# Reading the interface of a minibinder against a LEA-2 protein

The target was a late embryogenesis abundant protein, LEA-2 subgroup domain-containing, from Bacteroidota. Its binding site combined a largely hydrophobic helical surface with neighboring strands and loops.

Target sequence, possibly a single domain: MNKLIGIGLLTTAGFFLLRMVKAQNVSENSTFKLANPRIHDVNLGGISFRTEIAVNNPTQGSLNMTKPVVSIWSNGKVLTQSLAENKTIQIKPLSVSNIDTIELVLPWTNLSKVVGSIITQIPALISAFKTKKLSNVLASMNLPLEMSFSTYVNGIFHQTPPQKFQG

Starting minibinder, 73 residues: SARELRKLRRLFRLIPSLRVAIAEETGDLNAGYLSPPGSMSEEERREFFEEQRRKYGRSYEDALRELEELARE

Predicted complex (target, then binder):
């Protein structure tokens, strides 16, 4: 009886461990990118941003993920986040999947601490704009803003490091 | 300061205008609005660009002038 119970527990535990390793492997090997991050609207209340998220799953495994929560950071502090939604998205094996548009609103009051450092970049922005290359313009802004997102992939939390906002 | 915040609002308002102005000036309308490419259908891109042009469109010369004015304030 003890050996039969022990064998059954070992095989069951082994099955769970293999499932957990596979789920973690897909989560760790999938890449997640902001797709088309953009300023959608600028009004008296603040800045409305929109983005999609591209998920590249290069593995043979599939998973479900929660709709990502996108955050905007400055100097290690979160300035705003998108609304969390109770929505699940399937990621097929060996695929690129696009997540629906995510909207964030960044109130002007949340920018007050960084306004000076942004304004001082305007002269460099003029020089960059004259090159007629948007990438130079975005780089010259040196905005003290970063973006990240978080999600659960097969129940495992995943969060990107904050990445510099590029426009 | 309130003055600085108004200047910041003007700058952020101008950013989409800079994108449209560069895209119009260079003739590469898709490169100015999408990063990374391929997240939108062609029709979605056209609709997005048309909305941006309507709301934020400026000639290259006008956008440059606004930037220069903003720098002097």
């Amino acid at each position: 009886m003890n050996k039969l119970i022990g064998i059954g527990l070992l095989t069951t535990a082994g099955f769970f461990l293999l499932r957990m390793v596979k789920a973690q492997n897909v989560s760790e090997n999938s890449t997640f990118k902001l797709a088309n991050p953009r300023i959608h609207d600028v009004n008296l209340g603040g800045i409305s941003f929109r983005t999609e998220i591209a998920v590249n799953n290069p593995t043979q495994g599939s998973l479900n993920m929660t709709k990502p929560v996108v955050s905007i950071w400055s100097n290690g502090k979160v300035l705003t986040q998108s609304l969390a939604e109770n929505k699940t998205i399937q990621i097929k094996p060996l695929s690129v999947s696009n997540i629906d548009t995510i909207e964030l609103v960044l109130p002007w009051t949340n920018l007050s601490k960084v306004v000076g450092s942004i304004i001082t970049q305007i002269p460099a922005l003029i020089s960059a704009f004259k090159t007629k290359k948007l990438s130079n313009v975005l780089a010259s802004m040196n905005l003290p803003l970063e973006m990240s997102f978080s999600t659960y992939v097969n129940g495992i939390f995943h969060q990107t490091p904050p990445q510099k906002f590029q426009g | 300061s309130a003055r600085e915040l108004r200047k910041l609002r003007r700058l952020f308002r101008l950013i989409p205008s800079l994108r449209v102005a560069i895209a119009e000036e260079t003739g590469d309308l898709n490169a100015g609005y999408l990063s990374p490419p391929g997240s939108m259908s062609e029709e979605e891109r056209r609709e997005f660009f048309e909305e941006q042009r309507r709301k934020y469109g400026r000639s290259y010369e006008d956008a440059l002038r606004e930037l220069e004015e903003l720098a002097r304030e």

The binder's first helix lay along target residues including Trp108, Val115 and Phe129. Its second helix met the strand bearing target Arg38 and Asp41, and its third covered target Ile122, Ile126 and Phe129.

All structures here were computed, so every effect on binding is a prediction rather than a measurement. A script chose the mutations, and each mutant was built on and compared with the running best, initially the starting design.

## 1. p.Phe12Tyr and p.Leu64Val

With p.Phe12Tyr and p.Leu64Val together, computed binding went down sharply. In the first helix, Phe12 had nestled against target Ile39, Ile47 and Trp108; in the third, Leu64 had touched target Phe129 and Lys130. The mutant had no reliable pose and was dropped. A hydroxyl in greasy surroundings or valine's shorter reach could have been responsible.

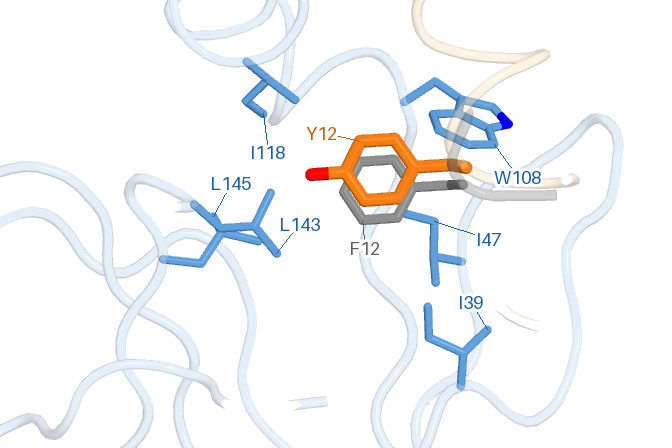
p.Phe12Tyr on the earlier pose near target Ile39, Ile47 and Trp108, with the old side chain gray, the new one orange and target residues blue. Throughout, dashed lines are the polar contacts of just the one model drawn; the discussion ignores those that don't recur across predictions.

## 2. p.Lys7Trp and p.Ile22Trp

The first-helix pair p.Lys7Trp and p.Ile22Trp was predicted to impair binding severely. Lys7 had rested on target Ile119, and Ile22 on target Phe129, Lys132 and Leu134. Either bulky indole might have crowded the interface, but no dependable pose emerged to show it. Neither was kept.

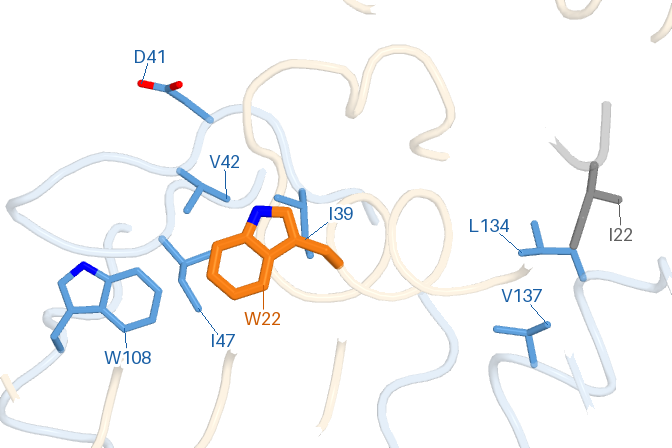
p.Ile22Trp on the earlier pose, with target residues including Leu134 and Val137.

## 3. p.Pro37Thr

The loop mutation p.Pro37Thr left computed binding about level. The binder's proline had no consistent partner, whereas threonine touched target Ala54, and binder Tyr56 gained a hydrogen bond to the backbone of target His40. These additions brought no clear advantage, so proline stayed.

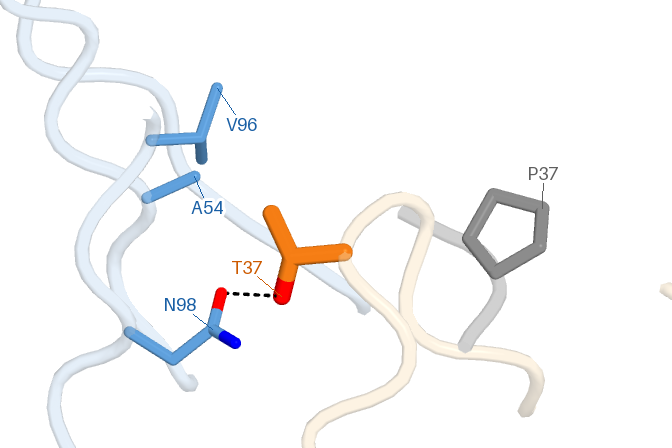
p.Pro37Thr near target Ala54, Val96 and Asn98, with the old binder overlaid on the new pose.

## 4. p.Arg9Leu

Back in the first helix, p.Arg9Leu was computed to be strongly unfavorable. Leucine still lay against target Trp108, as arginine had. Farther along, binder Ile15, Leu18 and Arg19 lost hydrophobic partners while other contacts formed. The local contacts did not explain so large a penalty, and Arg9 was retained.

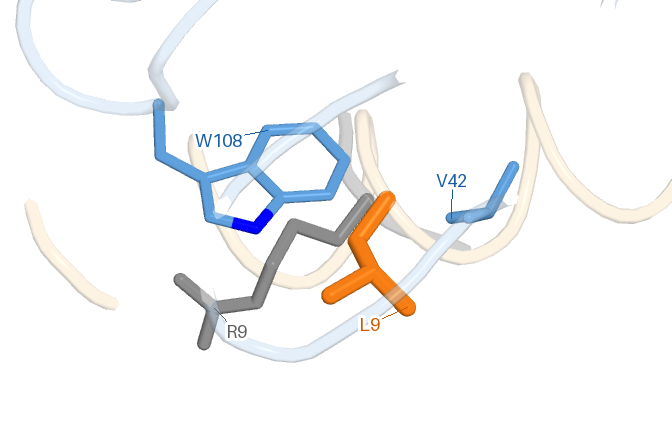
p.Arg9Leu beside target Val42 and Trp108.

## 5. p.Ala21Val

The modelled interface deteriorated badly with p.Ala21Val. This first-helix alanine had sat against target Phe129, and its replacement left no trustworthy pose. Valine is wider and less comfortable in a helix, so the position may have needed a small, helix-friendly residue. Alanine remained.

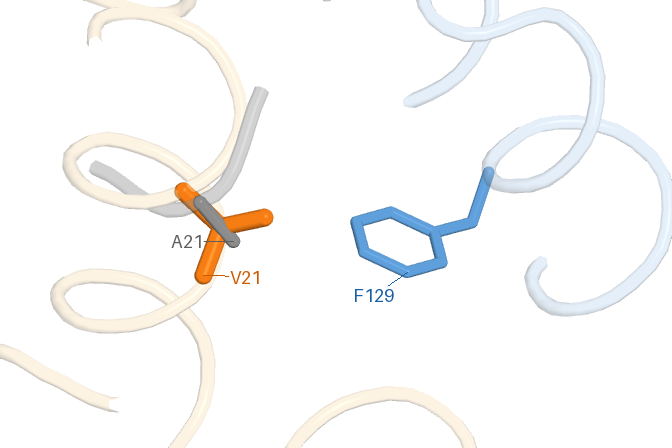
p.Ala21Val on the earlier pose beside target Phe129.

## 6. p.Glu4Met

Computed binding fell steeply with p.Glu4Met. Near the start of the first helix, Glu4 had leaned on target Val115 and Ile119. Methionine would seem chemically suited to those neighbors, yet the mutant could not be placed with confidence. The cause was unclear, and the mutation was discarded.

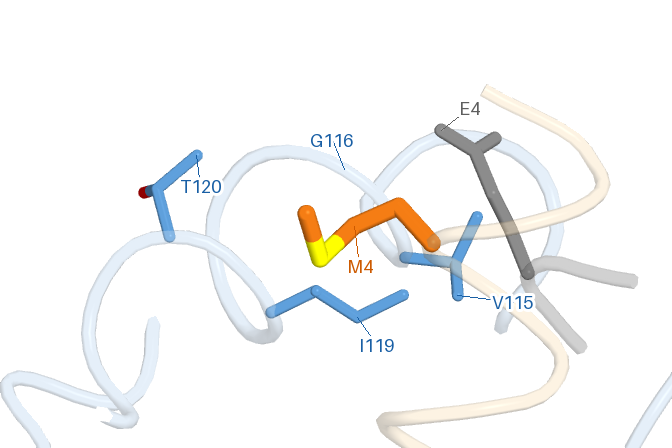
p.Glu4Met on the earlier pose near target Val115 and Ile119.

## 7. p.Ala71Glu

At the end of the third helix, p.Ala71Glu was predicted to impair binding greatly. Alanine had only grazed target Ile122 and Ile126. Glutamate may have brought unwelcome charge and bulk to that nonpolar patch, although no reliable pose was available to check. The starting design remained the running best.

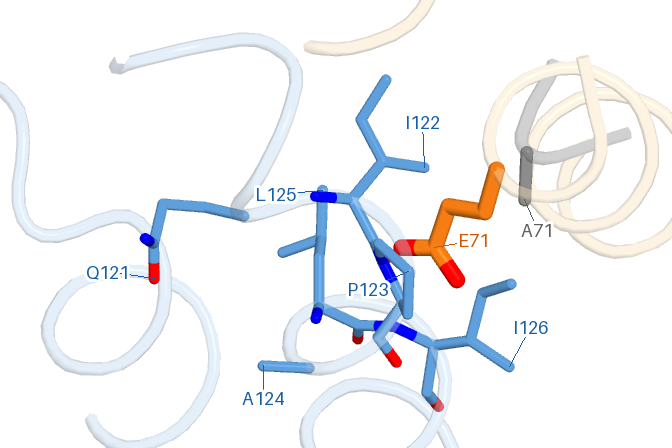
p.Ala71Glu on the earlier pose near target Ile122 and Ile126.

## 8. p.Pro16Val

Within the first helix, p.Pro16Val was predicted to improve binding. Valine kept proline's contact with target Ile39. Binder Leu5, Arg9 and Phe12 gained target Thr109, Leu44 and Val42, respectively, while binder Ile15 and Leu18 lost contacts.

Proline lacks the backbone NH that helical hydrogen bonding needs, so replacing it may have let the helix settle differently. This mutant became the running best.

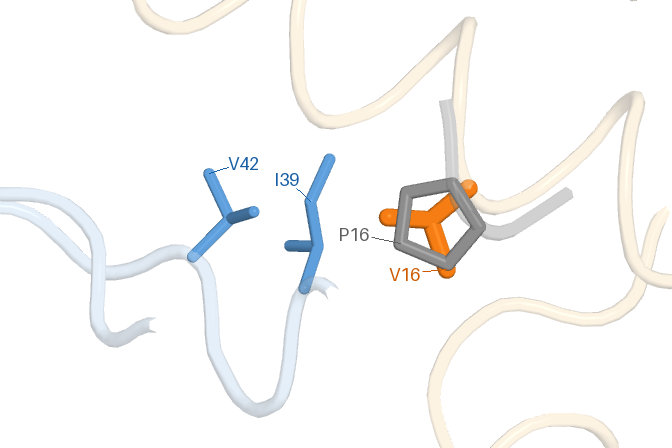
p.Pro16Val beside target Ile39 and Val42.

## 9. p.Phe12Gln and p.Phe48Met

Combining p.Phe12Gln with p.Phe48Met sent computed binding far down. Phe12 had reached target Ile39, Val42, Ile47 and Trp108; glutamine kept only Trp108. In the second helix, methionine lost Phe48's contact with target Arg38, and the binder shifted.

Both position 12 mutants had added polarity to a hydrophobic pocket, a plausible liability, but each carried a second mutation. This pair was dropped.

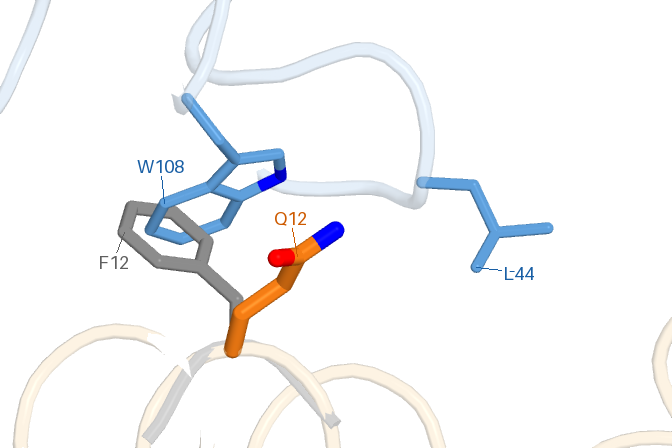
p.Phe12Gln near target Leu44 and Trp108, with the old binder overlaid on the new pose.

## 10. p.Glu4Phe

Predicted binding changed little with p.Glu4Phe. The ring traded glutamate's contact with target Val115 for target Ser112 and Gly116, while neighboring binder residues exchanged partners. Although the background now included Val16, this tolerance argued against hydrophobicity alone explaining the methionine result. Glu4 stayed.

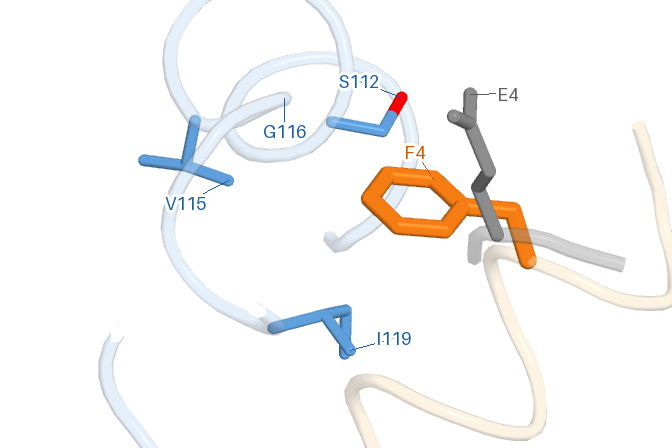
p.Glu4Phe near target Ser112, Val115 and Gly116.

## 11. p.Ile22Leu and p.Gly32Leu

The modelled interface improved with p.Ile22Leu and p.Gly32Leu. Leu22 kept target Lys132 and Leu134 but exchanged Phe129 for Val137. Loop position 32 went from brushing target Leu134 to brushing target Arg38.

Elsewhere, binder Phe12 reached target Leu143, binder Leu34 met target Phe165, and binder Arg19 hydrogen-bonded to the backbone of target Gln166. Better helical packing or a less flexible loop could have helped, but neither mutation was tested alone. Both joined Val16 in the running best.

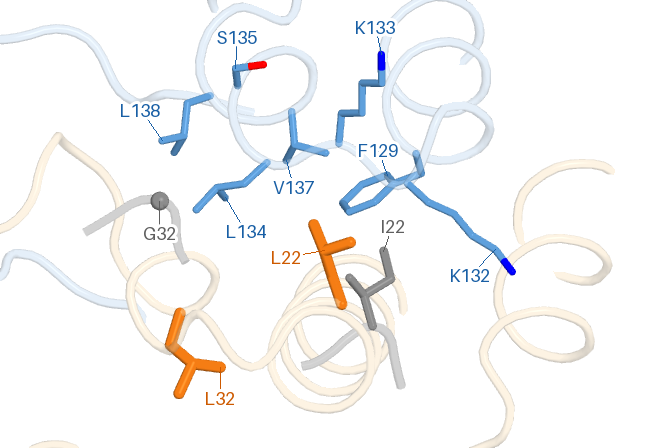
p.Ile22Leu and p.Gly32Leu, with target residues including Phe129, Lys132, Leu134 and Val137.

## 12. p.Arg19Met and p.Glu68Lys

Together, p.Arg19Met and p.Glu68Lys were computed to be highly unfavorable. Arg19 had touched target Phe129 and bonded to the target's Gln166 backbone. In the third helix, Glu68 had lain on target Ile126 and formed a salt bridge with target Lys130.

Neither replacement held a steady contact, and the binder moved. Losing the hydrogen-bond donor, reversing the charge, or both could have been the cause. Neither change was kept.

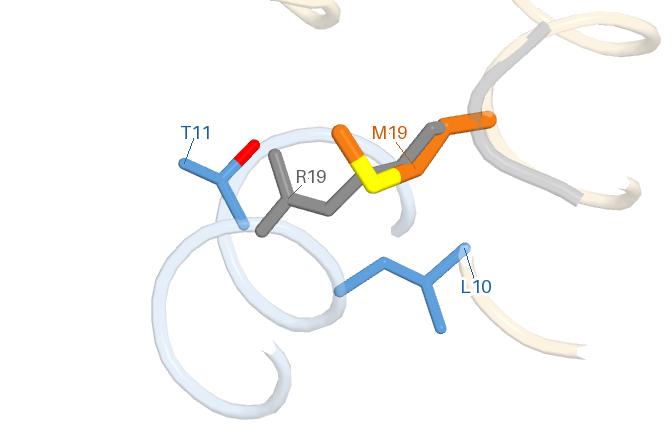
p.Arg19Met with target Leu10 and Thr11, with the old binder overlaid on the new pose.

## 13. p.Leu22His and p.Asp28Glu

The pair p.Leu22His and p.Asp28Glu was computed to be roughly neutral. Histidine kept target Leu134 and Val137 but lost Lys132, while loop residue 28 still touched target Leu134. Position 22 apparently tolerated some polarity, at least in this pairing. The running best was unchanged.

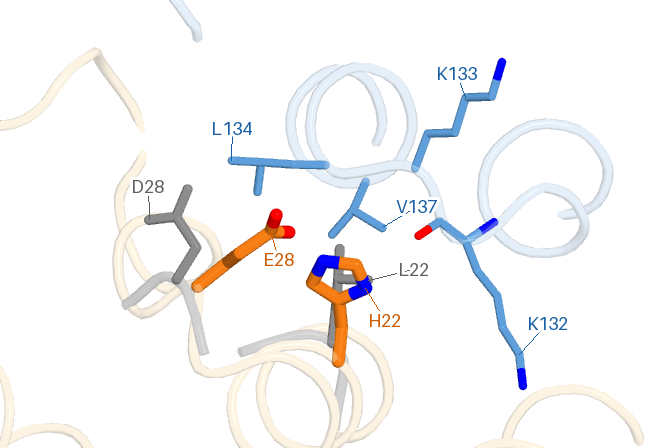
p.Leu22His and p.Asp28Glu near target Lys132, Leu134 and Val137.

## 14. p.Glu25Lys and p.Gln52Asp

Computed binding went down heavily with p.Glu25Lys and p.Gln52Asp. First-helix Glu25 had formed a salt bridge with target Lys132; lysine put a like charge there instead. In the second helix, the shorter aspartate lost Gln52's hydrogen bond to the backbone of target Ile39.

Repulsion seemed the likelier culprit, since the previous mutant had lost that hydrogen bond at little cost, though neither mutation was isolated. Both were dropped.

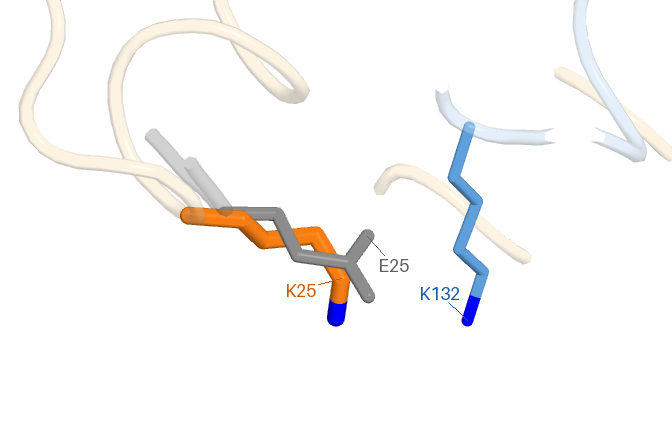
p.Glu25Lys beside target Lys132.

## 15. p.Leu8Ile

Swapping isomers with p.Leu8Ile made no clear difference to predicted binding. This first-helix position kept target Trp108, Val115 and Ile118, exchanging Leu111 for Ile119. The broad hydrophobic surface seemed to accept either shape, and leucine was retained.

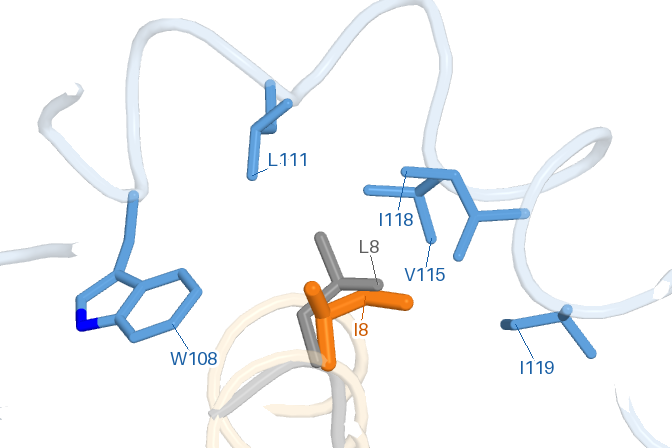
p.Leu8Ile among target Trp108, Leu111, Val115, Ile118 and Ile119.

## 16. p.Arg9Tyr

With p.Arg9Tyr, computed binding held roughly steady. Tyrosine kept arginine's contacts with target Leu44 and Trp108 and added Val42 and Asn43, but hydrogen bonds to the backbones of target Val42 and Gln166 disappeared elsewhere.

Unlike the leucine tried on the starting design, arginine and tyrosine both offer a long reach and a flat, polar end, which may suit this position. Arg9 stayed.

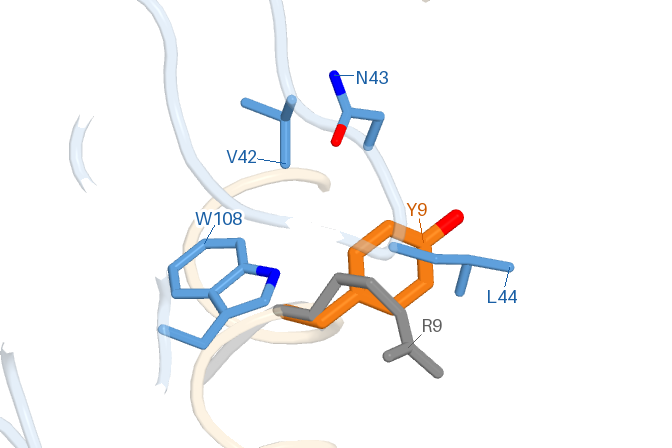
p.Arg9Tyr beside target Val42, Asn43, Leu44 and Trp108.

## 17. p.Leu34Met and p.Glu51Lys

The modelled interface fared about the same with p.Leu34Met and p.Glu51Lys. In the loop, methionine retained contacts with target Pro37, Arg38, Phe49 and Phe165, traded Ile39 for Gly167, and kept the backbone hydrogen bond to Pro37 but lost that to Gln166.

Second-helix Glu51 had only skimmed target His40, and lysine found no steady partner. Similar hydrophobic bulk at 34 and a peripheral location at 51 probably explained the tolerance. Neither was carried forward.

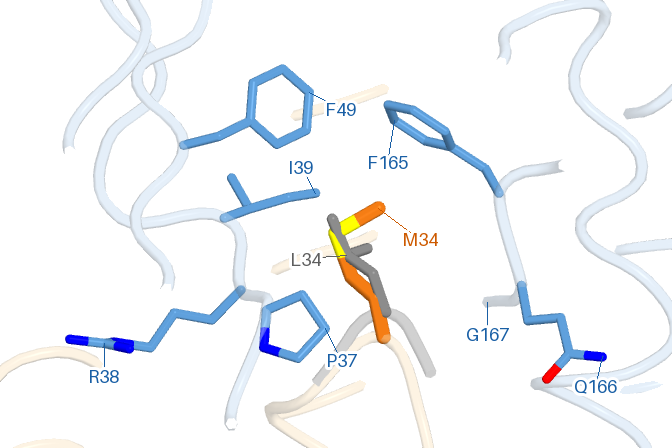
p.Leu34Met among target Pro37, Arg38, Phe49 and Phe165.

## 18. p.Leu64Arg

On its own, p.Leu64Arg was predicted to impair binding drastically. Leucine had lain against target Ile126 and Lys130, whereas the mutant had no reliable pose and was dropped. Arginine plausibly disrupted the nonpolar fit and repelled the lysine. The earlier valine would have altered that fit too, though its effect was never isolated.

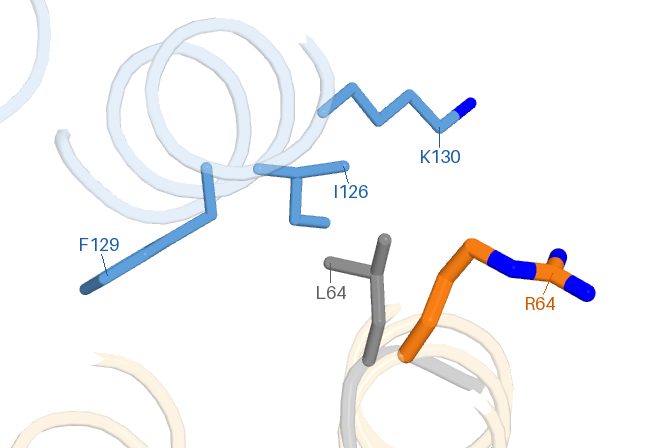
p.Leu64Arg on the earlier pose near target Ile126, Phe129 and Lys130.

## What this target wants from a binder

The overall best was mutant 11, carrying p.Pro16Val, p.Ile22Leu and p.Gly32Leu. Its interface was modelled with confidence, and its predicted binding was far better than the starting design's.

Final sequence: SARELRKLRRLFRLIVSLRVALAEETGDLNALYLSPPGSMSEEERREFFEEQRRKYGRSYEDALRELEELARE

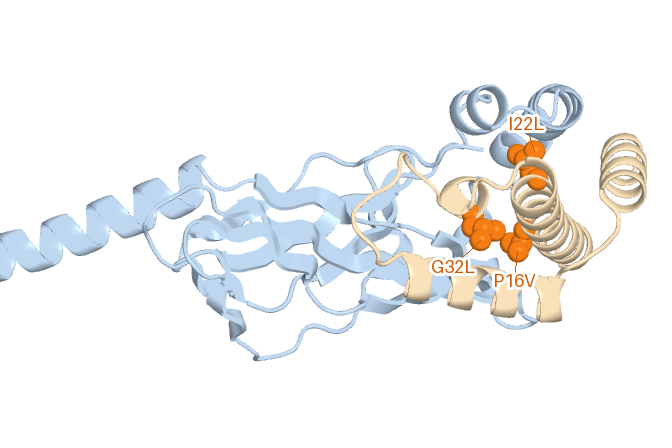
The final complex, with the target pale blue, the binder pale orange and the changed side chains as orange spheres.

The predictions favored a hydrophobic first-helix face: leucine or isoleucine at binder position 8, Phe12 between target Ile39 and Trp108, and valine over proline at 16. Leu22 and Leu32 were favored as a pair. Position 9 accepted arginine or tyrosine, and loop position 34 accepted leucine or methionine against target Phe49 and Phe165. In the third helix, Leu64 and Leu67 covered target Ile126.

Around that core, the preferred models placed binder Glu25 and Glu68 opposite target Lys132 and Lys130, with binder Arg19 bonding to the target backbone. Support for these residues, as for Phe12, came from paired mutations.

The predictions argued against valine in place of the binder's small Ala21, glutamate in place of Ala71, leucine at 9 and methionine at 4. Above all, they favored keeping polar groups out of the hydrophobic core and positive charges away from the target's Lys130 and Lys132.